# Fitting a helical minibinder to ribosomal protein uS10

The surface our binder covers on small ribosomal subunit protein uS10 has a hydrophobic middle, where a helix lies beside beta strands. Loops flank it, offering acidic side chains and exposed backbone. The binder, 78 residues long, lays its first helix across this surface.

The target sequence: MKLRIFFKSFDKQKINFISQNLRKFLITKNYSVSGIIALPIKIKKFCVLRSPHVNKDSREHLEIRSYKQFMDVTTESLAIFNALLNFQIPAEVASSIKIL

The starting binder: HESRRARRQRIKRAKMVRVLVKIVNAKLAIRYYRRNQARVRKYMKGPQRMLAAYQREIEKNQRLLRRFQRELRRVEAE

Structure prediction before any mutation:
Amino acid sequence: MKLRIFFKSFDKQKINFISQNLRKFLITKNYSVSGIIALPIKIKKFCVLRSPHVNKDSREHLEIRSYKQFMDVTTESLAIFNALLNFQIPAEVASSIKIL
Amino acid sequence: HESRRARRQRIKRAKMVRVLVKIVNAKLAIRYYRRNQARVRKYMKGPQRMLAAYQREIEKNQRLLRRFQRELRRVEAE
Repeated sequence: MKLRIFFKSFDKQKINFISQNLRKFLITKNYSVSGIIALPIKIKKFCVLRSPHVNKDSREHLEIRSYKQFMDVTTESLAIFNALLNFQIPAEVASSIKIL
Repeated sequence: HESRRARRQRIKRAKMVRVLVKIVNAKLAIRYYRRNQARVRKYMKGPQRMLAAYQREIEKNQRLLRRFQRELRRVEAE
């Protein structure tokens, strides 16, 4: 079976760190793991509904960048599910899996 | 040439894998929203809407998890 593991985060450094570490962890456990593919970033901008003020002041700009990456694991072992649950992922990174 | 027993076993395994994927995703979601709920409480005395949104997602995924666990038990008993 082939699983696709997704990572999503607002933190570029954390998503890169975690995806690479999970890949290394799974390789150490003798799983067949693909390279990491980064999807196009999504940008969500929040409009400030105030008087038109020239934006020289670096007031907390409301642009949010969303990063998404995935990798594929090929295995016939159901142990992969426990391995994924045992891997510690920080709060900044959301993960999910899909069966291909 | 696949036997009738081998075909049933293959179909059962495919059903189990699909349910296990749902279970893992529900557990990952619960863990993510709980950690972020704790972060918001610790560092942000702010938006009750954000805390409530995280709680709604936790409860949603807990209900899904219970449903998928029942489905797994049914598949195992077939």

Nothing here is measured in a lab: structures and outcomes alike are computer predictions. Each candidate adds substitutions to the working design, the best binder so far, and is compared with it. Substituted positions always belong to the binder.

## The target's loops and the surface between them

We begin with R to E at position 13, Y to E at position 32 and R to M at position 35. Binder R13 forms a salt bridge with target E76, Y32 rests on target V93 and A94, and R35 meets target I89 and A91. Is this candidate likely to be stickier?

No, likely far less sticky, and no reliable bound arrangement emerges. Placing glutamate opposite target E76 could turn attraction into repulsion, though any of the substitutions may contribute.

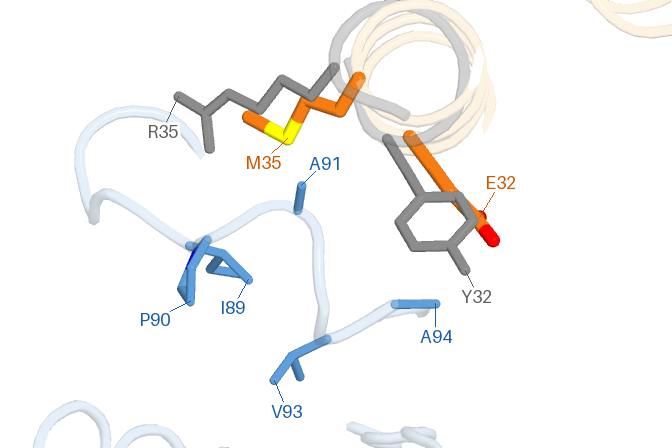
R to M at position 35 and Y to E at position 32, with old side chains gray, new ones orange, and target residues including I89, A91, V93 and A94 blue. Dashes in these pictures mark polar contacts in a single prediction; the text counts only contacts that most of the models share.

Take the same positions, with the same target partners, and add no acid: R to A at position 13, Y to A at position 32 and R to L at position 35. Before we order this one, is it expected to hurt binding?

Yes, predicted binding suffers badly, and the binder's placement is again uncertain. Losing the original contacts seems to be enough, even without repulsion.

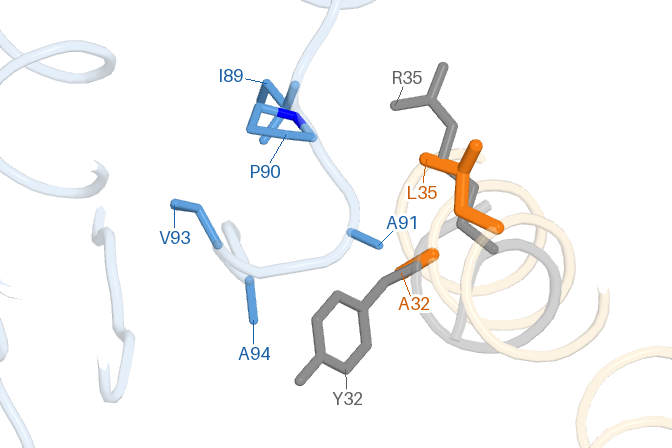
R to L at position 35 and Y to A at position 32, beside target I89, A91, V93 and A94.

Binder K27 leans on target L85, while Y32 covers target V93 and A94. Are K to M at position 27 and Y to G at position 32 expected to make a weaker binder?

Yes, a far weaker one is predicted, with no dependable complex to inspect. Glycine removes the ring and tends to loosen helices, which makes it a plausible cause, but methionine's share is unknown.

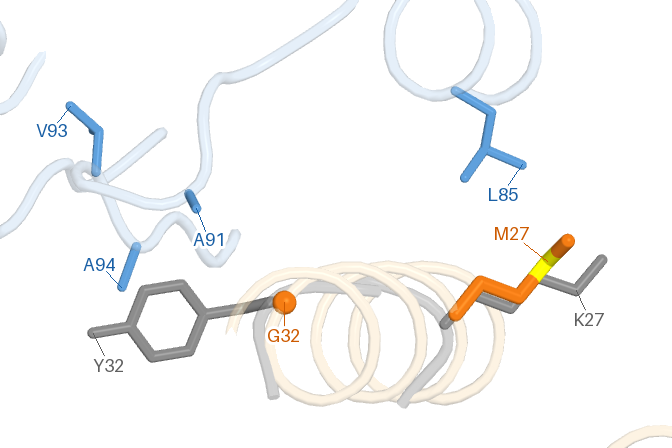
Y to G at position 32 and K to M at position 27, with target L85, A91, V93 and A94.

Now consider L to P at position 20, L to Y at position 28 and R to L at position 35. Binder L20 sits against target L78 and F81, L28 against target L85, and R35 against target I89 and A91. Would you anticipate poorer binding?

Yes, much poorer binding is anticipated, and the binder finds no settled position. Proline lacks the backbone hydrogen a helix needs, so it may distort the binding face. Tyrosine's bulk could add to the trouble.

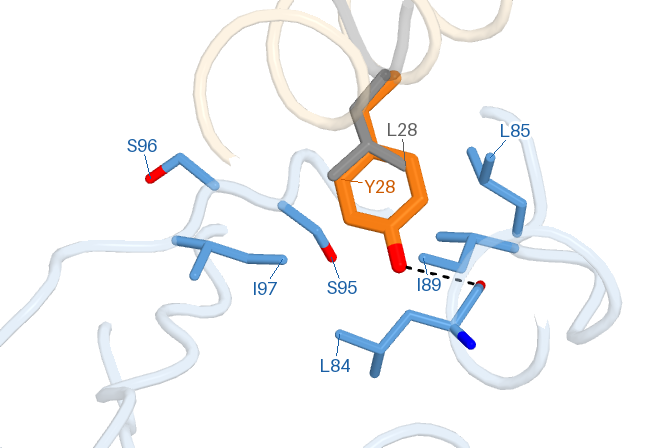
L to Y at position 28, among target L84, L85, I89 and I97.

Binder N25 touches target S96 and hydrogen-bonds to the backbone of target I97, and Y32 still lies on target V93 and A94. Are N to V at position 25 and Y to V at position 32 likely to tighten the grip?

No, it is likely much looser, with no trustworthy fit. Valine's side chain can neither hydrogen-bond nor reach as far as a ring, and either loss might matter. The starting binder remains our working design.

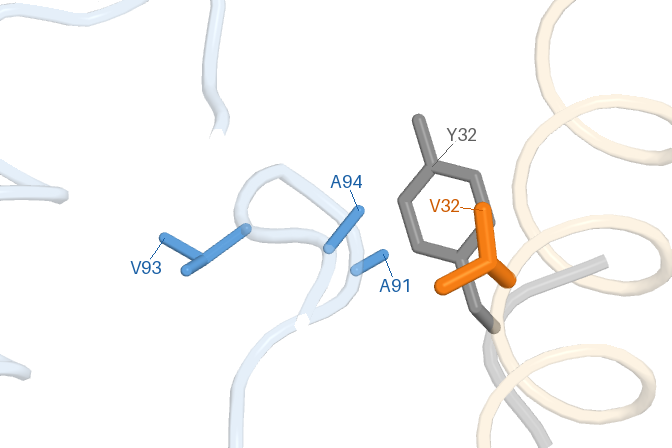
Y to V at position 32, facing target A91, V93 and A94.

Next come Y to H at position 32, E to R at position 57 and E to D at position 59. The tyrosine contacts target V93 and A94, while both glutamates sit on the binder's second helix without a lasting target partner. Would this combination be expected to hurt binding?

No, it is predicted to help, and this becomes the working design. H32 keeps the contact with target A94 and hydrogen-bonds to the backbone of target A91 and V93. R57 and D59 stay out of the interface. A ring that can bond to exposed backbone is the likeliest explanation, though histidine is not tested alone.

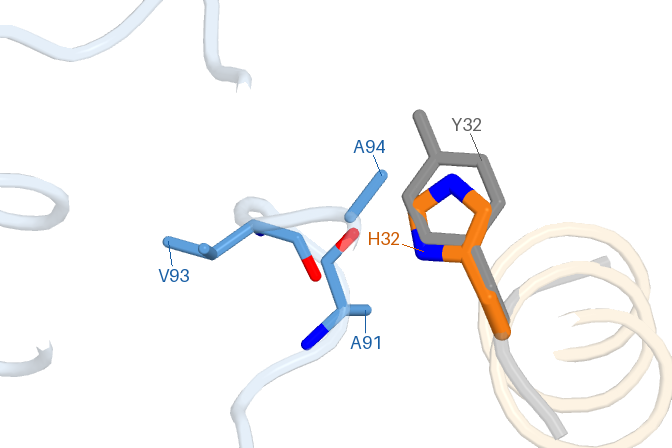
Y to H at position 32, facing target A91, V93 and A94.

Binder R31 now hydrogen-bonds to the backbone of target L85 and F87, as H32 does at target A91 and V93. Do R to F at position 31 and H to T at position 32 weaken the modelled binder?

Yes, it is predicted to be weaker. F31 rests against target I89, but T32 only grazes the loop. Binder L28 also loses target L85, and N36 loses its bond to target A91. The new hydrophobic contact apparently cannot make up for the looser fit along the loop.

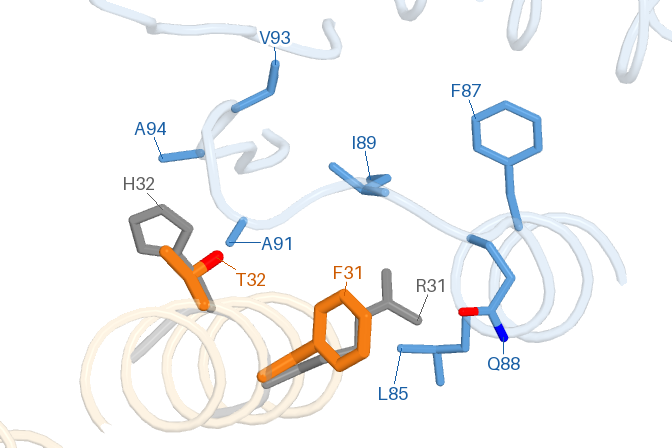
R to F at position 31 and H to T at position 32, with target L85, F87, I89, A91 and V93.

Suppose we make R to F at position 13, where arginine pairs with target E76, and L to S at position 28, where leucine meets target L85. Should we expect it to bind less well?

Yes, predicted binding is far weaker, despite new contacts. F13 lies against target M1, E76 and L78, S28 hydrogen-bonds to target S95, and other binder residues gain packing at target L78 and I99. However, binder R31, H32 and R35 lose hydrogen bonds to target L85, V93 and Q88, respectively. The helix may be settling at one end at the other's expense.

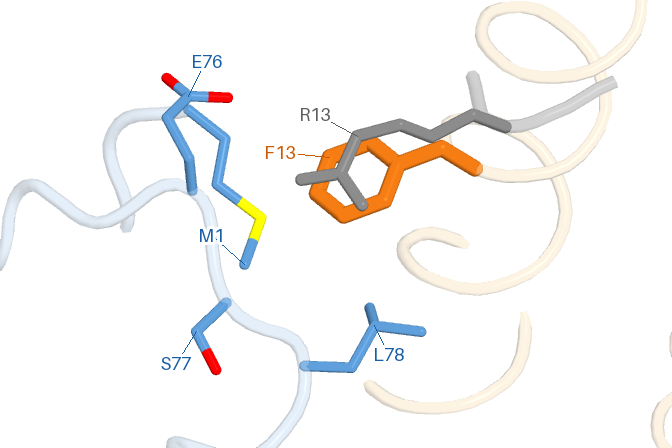
R to F at position 13, near target M1, E76, S77 and L78.

## The hydrophobic middle and the strand edge

Binder L20 covers target L78 and F81, N25 bonds to the backbone of target I97, and R39 touches target A91. Are L to S at position 20, N to E at position 25 and R to E at position 39 likely to make the binder stickier?

No, likely much less sticky, with no convincing placement. Serine would leave hydrophobic surface uncovered, glutamate cannot donate a hydrogen bond as asparagine can, and E39 might repel target E92. We cannot separate these possibilities.

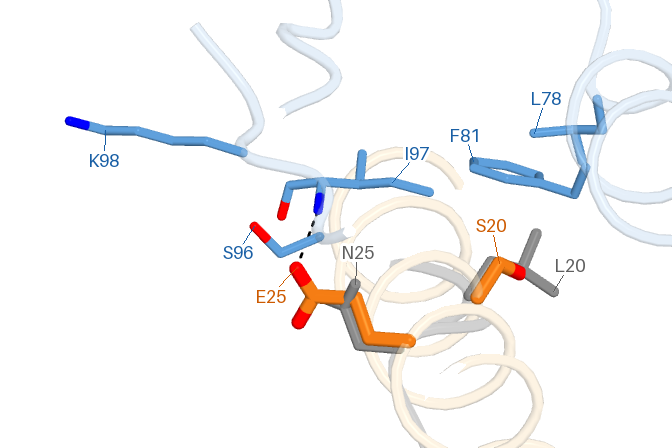
N to E at position 25 and L to S at position 20, with target L78, F81, S96 and I97.

What about V to S at position 24, N to W at position 25 and N to Y at position 36? V24 nestles among target F81, L85 and I97, and the asparagines bond to the target backbone at I97 and A91. Before this goes on the order sheet, does computed binding suffer?

Yes, severely in the prediction, which leaves the complex unresolved. Large rings may fit poorly where compact amides approach the target backbone, although there are no reliable contacts to confirm it.

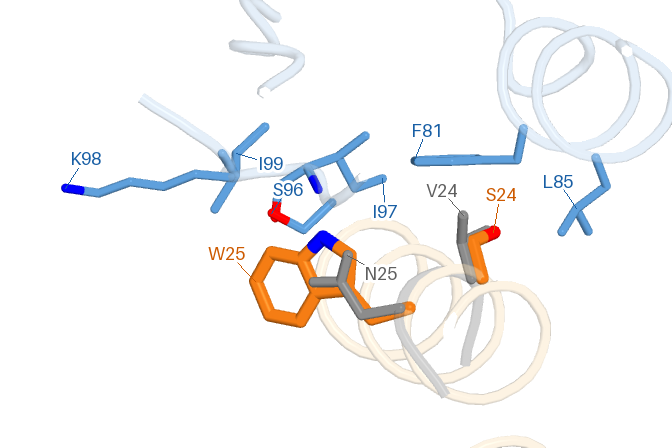
N to W at position 25 and V to S at position 24, overlaid on the working design's pose beside target F81, L85, S96 and I97.

## The loop after the target's helix, and the binder's outlying positions

Binder R31 bonds to the backbone of target L85 and F87, while R35 bonds to target Q88 and I89 and touches A91. Are R to Q at position 31 and R to I at position 35 expected to give a weaker binder?

No, a stronger one is predicted, and both substitutions enter the working design. Q31 only brushes target L85, and I35 rests on target A91. With hydrogen bonds lost, the contacts do not explain the gain.

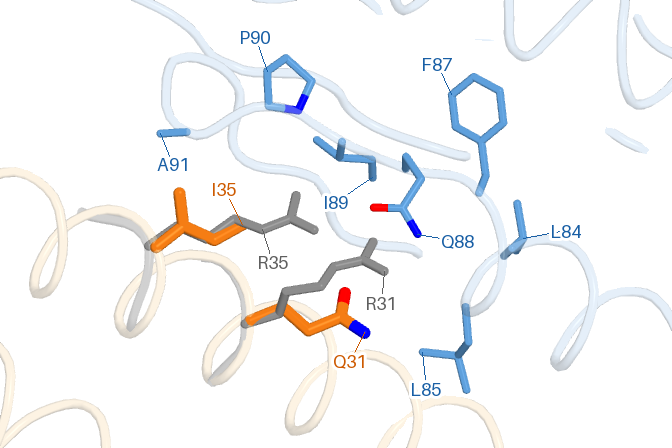
R to I at position 35 and R to Q at position 31, along target L85, F87, Q88, I89 and A91.

R to K at position 57 and V to I at position 75 both alter second-helix residues with no persistent target contact. Would this candidate be expected to bind less well?

No, predicted binding is comparable, and the working design stays. Neither new side chain engages the target, so these conservative substitutions probably have little to disturb.

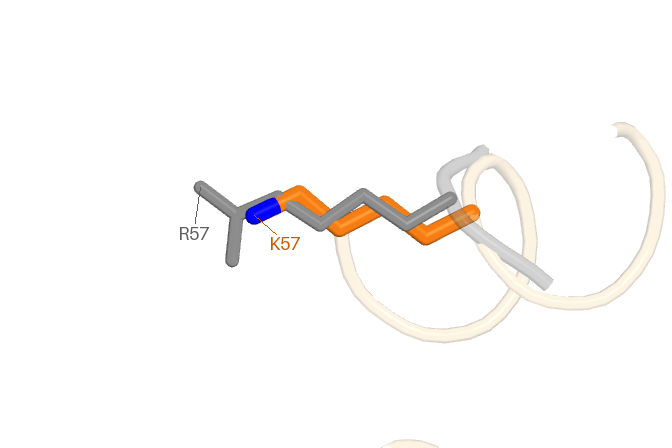
R to K at position 57, with no target residue near enough to draw.

Binder Q31 skims target L85, and K45 sits in a binder loop without a steady target partner. Are Q to R at position 31 and K to G at position 45 likely to add stickiness?

Yes, this candidate is likely stickier, and we carry it forward. R31 regains its hydrogen bonds to the backbone of target L85 and F87. Arginine suits the carbonyl oxygens exposed at a helix's end, but glycine may also ease the binder's turn, so the credit could belong to either.

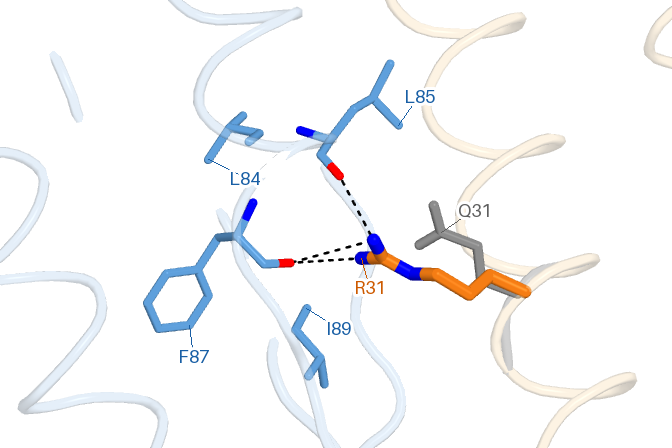
Q to R at position 31, beside target L84, L85, F87 and I89.

In this working design, H32 bonds to the backbone of target V93 and touches A94, while R39 meets target A91 and forms a salt bridge with target E92. Would H to G at position 32 and R to Y at position 39 be expected to hurt binding?

Yes, predicted binding falls sharply. Neither new residue holds on to the target. Binder V21 picks up target I99, but L28 loses target L85 and N36 loses its bond to target A91. The histidine and arginine may help seat their neighbours.

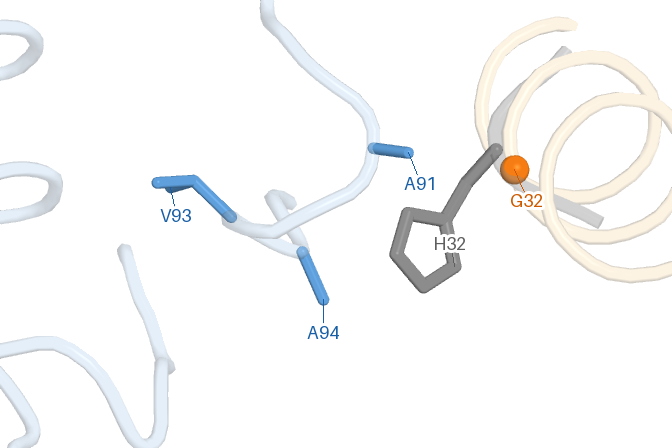
H to G at position 32, opposite target A91, V93 and A94.

## Around target F81 and I99

Try V to S at position 24, where valine contacts target F81, L85 and I97, with R to K at position 39, where arginine contacts target A91 and E92. Is the expected result a weaker binder?

No, predicted binding is about the same, and we keep the working design. S24 makes only light contact, but K39 preserves the salt bridge. Binder R18 and V21 gain target I99, and L28 gains target I97, perhaps compensating for the valine. This suggests that the earlier candidate containing S24 suffered mainly from replacing the asparagines.

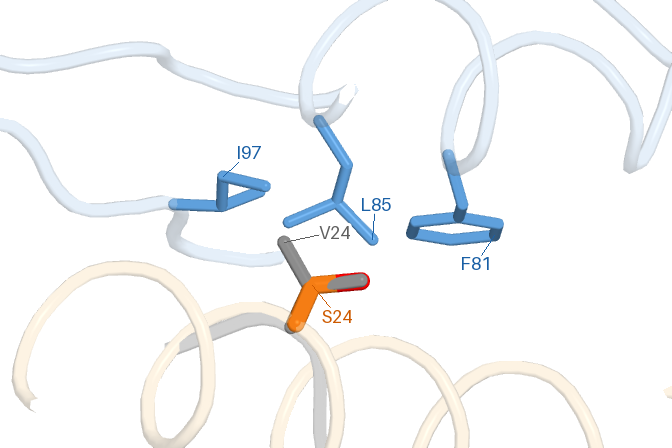
V to S at position 24, among target F81, L85 and I97.

Binder V17 lies against target M1 and I99, I35 touches target A91, and F68 has no regular target partner. Should we expect poorer binding from V to I at position 17, I to R at position 35 and F to Y at position 68?

No, similar binding is expected, and none is adopted. I17 additionally reaches target L78, R35 recovers hydrogen bonds to target Q88 and I89, and Y68 stays uninvolved. The extra contacts bring no evident benefit, and the result cautions against crediting I35 alone for the earlier gain.

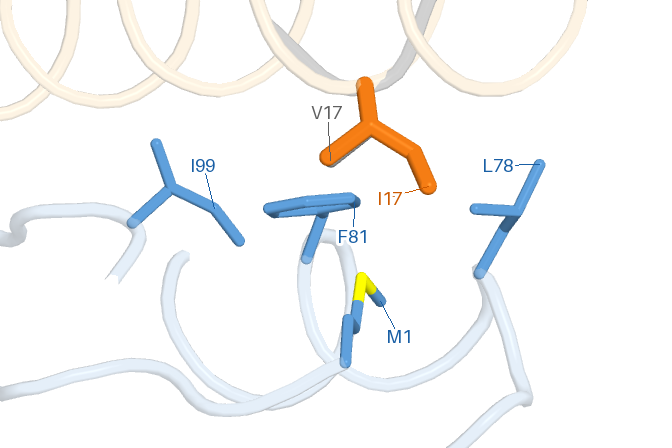
V to I at position 17, with target M1, L78, F81 and I99.

Pair V to I at position 17 with R to M at position 31. The valine touches target M1 and I99, and the arginine bonds to target L85 and F87. Is this likely to be stickier?

No, likely unchanged, so the working design stands. I17 again reaches target L78, while M31 scarcely meets target L85. Either added packing offsets the lost hydrogen bonds, or those bonds matter less than they appear to.

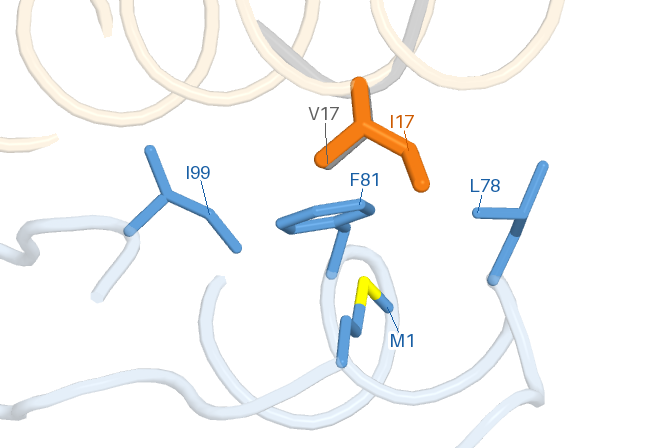
V to I at position 17 in this pairing, near target M1, L78, F81 and I99.

## The whole interface

The best design overall is the candidate that restores R31 and introduces G45: HESRRARRQRIKRAKMVRVLVKIVNAKLAIRHYRINQARVRKYMGGPQRMLAAYQRRIDKNQRLLRRFQRELRRVEAE

It is predicted to bind far better than the start, with a confidently modelled interface. It carries Y to H at position 32, R to I at position 35, K to G at position 45, E to R at position 57 and E to D at position 59.

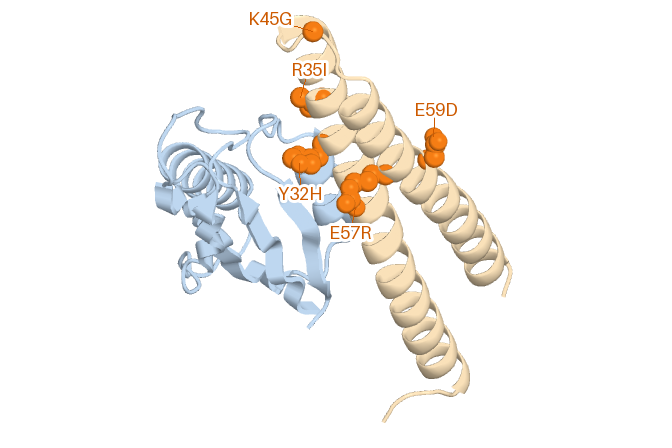
The final complex, with the target pale blue, the binder pale orange, and side chains that differ from the start as orange spheres.

So what does uS10 want from a binder? Because substitutions always come in groups here, single-position preferences are inferences. The predictions favor a hydrophobic stripe at binder positions 17, 20, 21, 24 and 28, covering target M1, L78, F81, L85, I97 and I99. Around it, they favor side chains that hydrogen-bond to the target backbone: histidine at 32, and asparagine at 25 and 36. At the ends, they favor positive charges at 13 and 39, facing target E76 and E92.

The predictions leave room for isoleucine at 17, serine at 24, lysine at 39 and some variety at 31 and 35. They disfavor combinations that put proline or glycine in the binding helix, remove the ring at 32, replace the asparagines or the leucines at 20 and 28, or take away the positive charge at either end.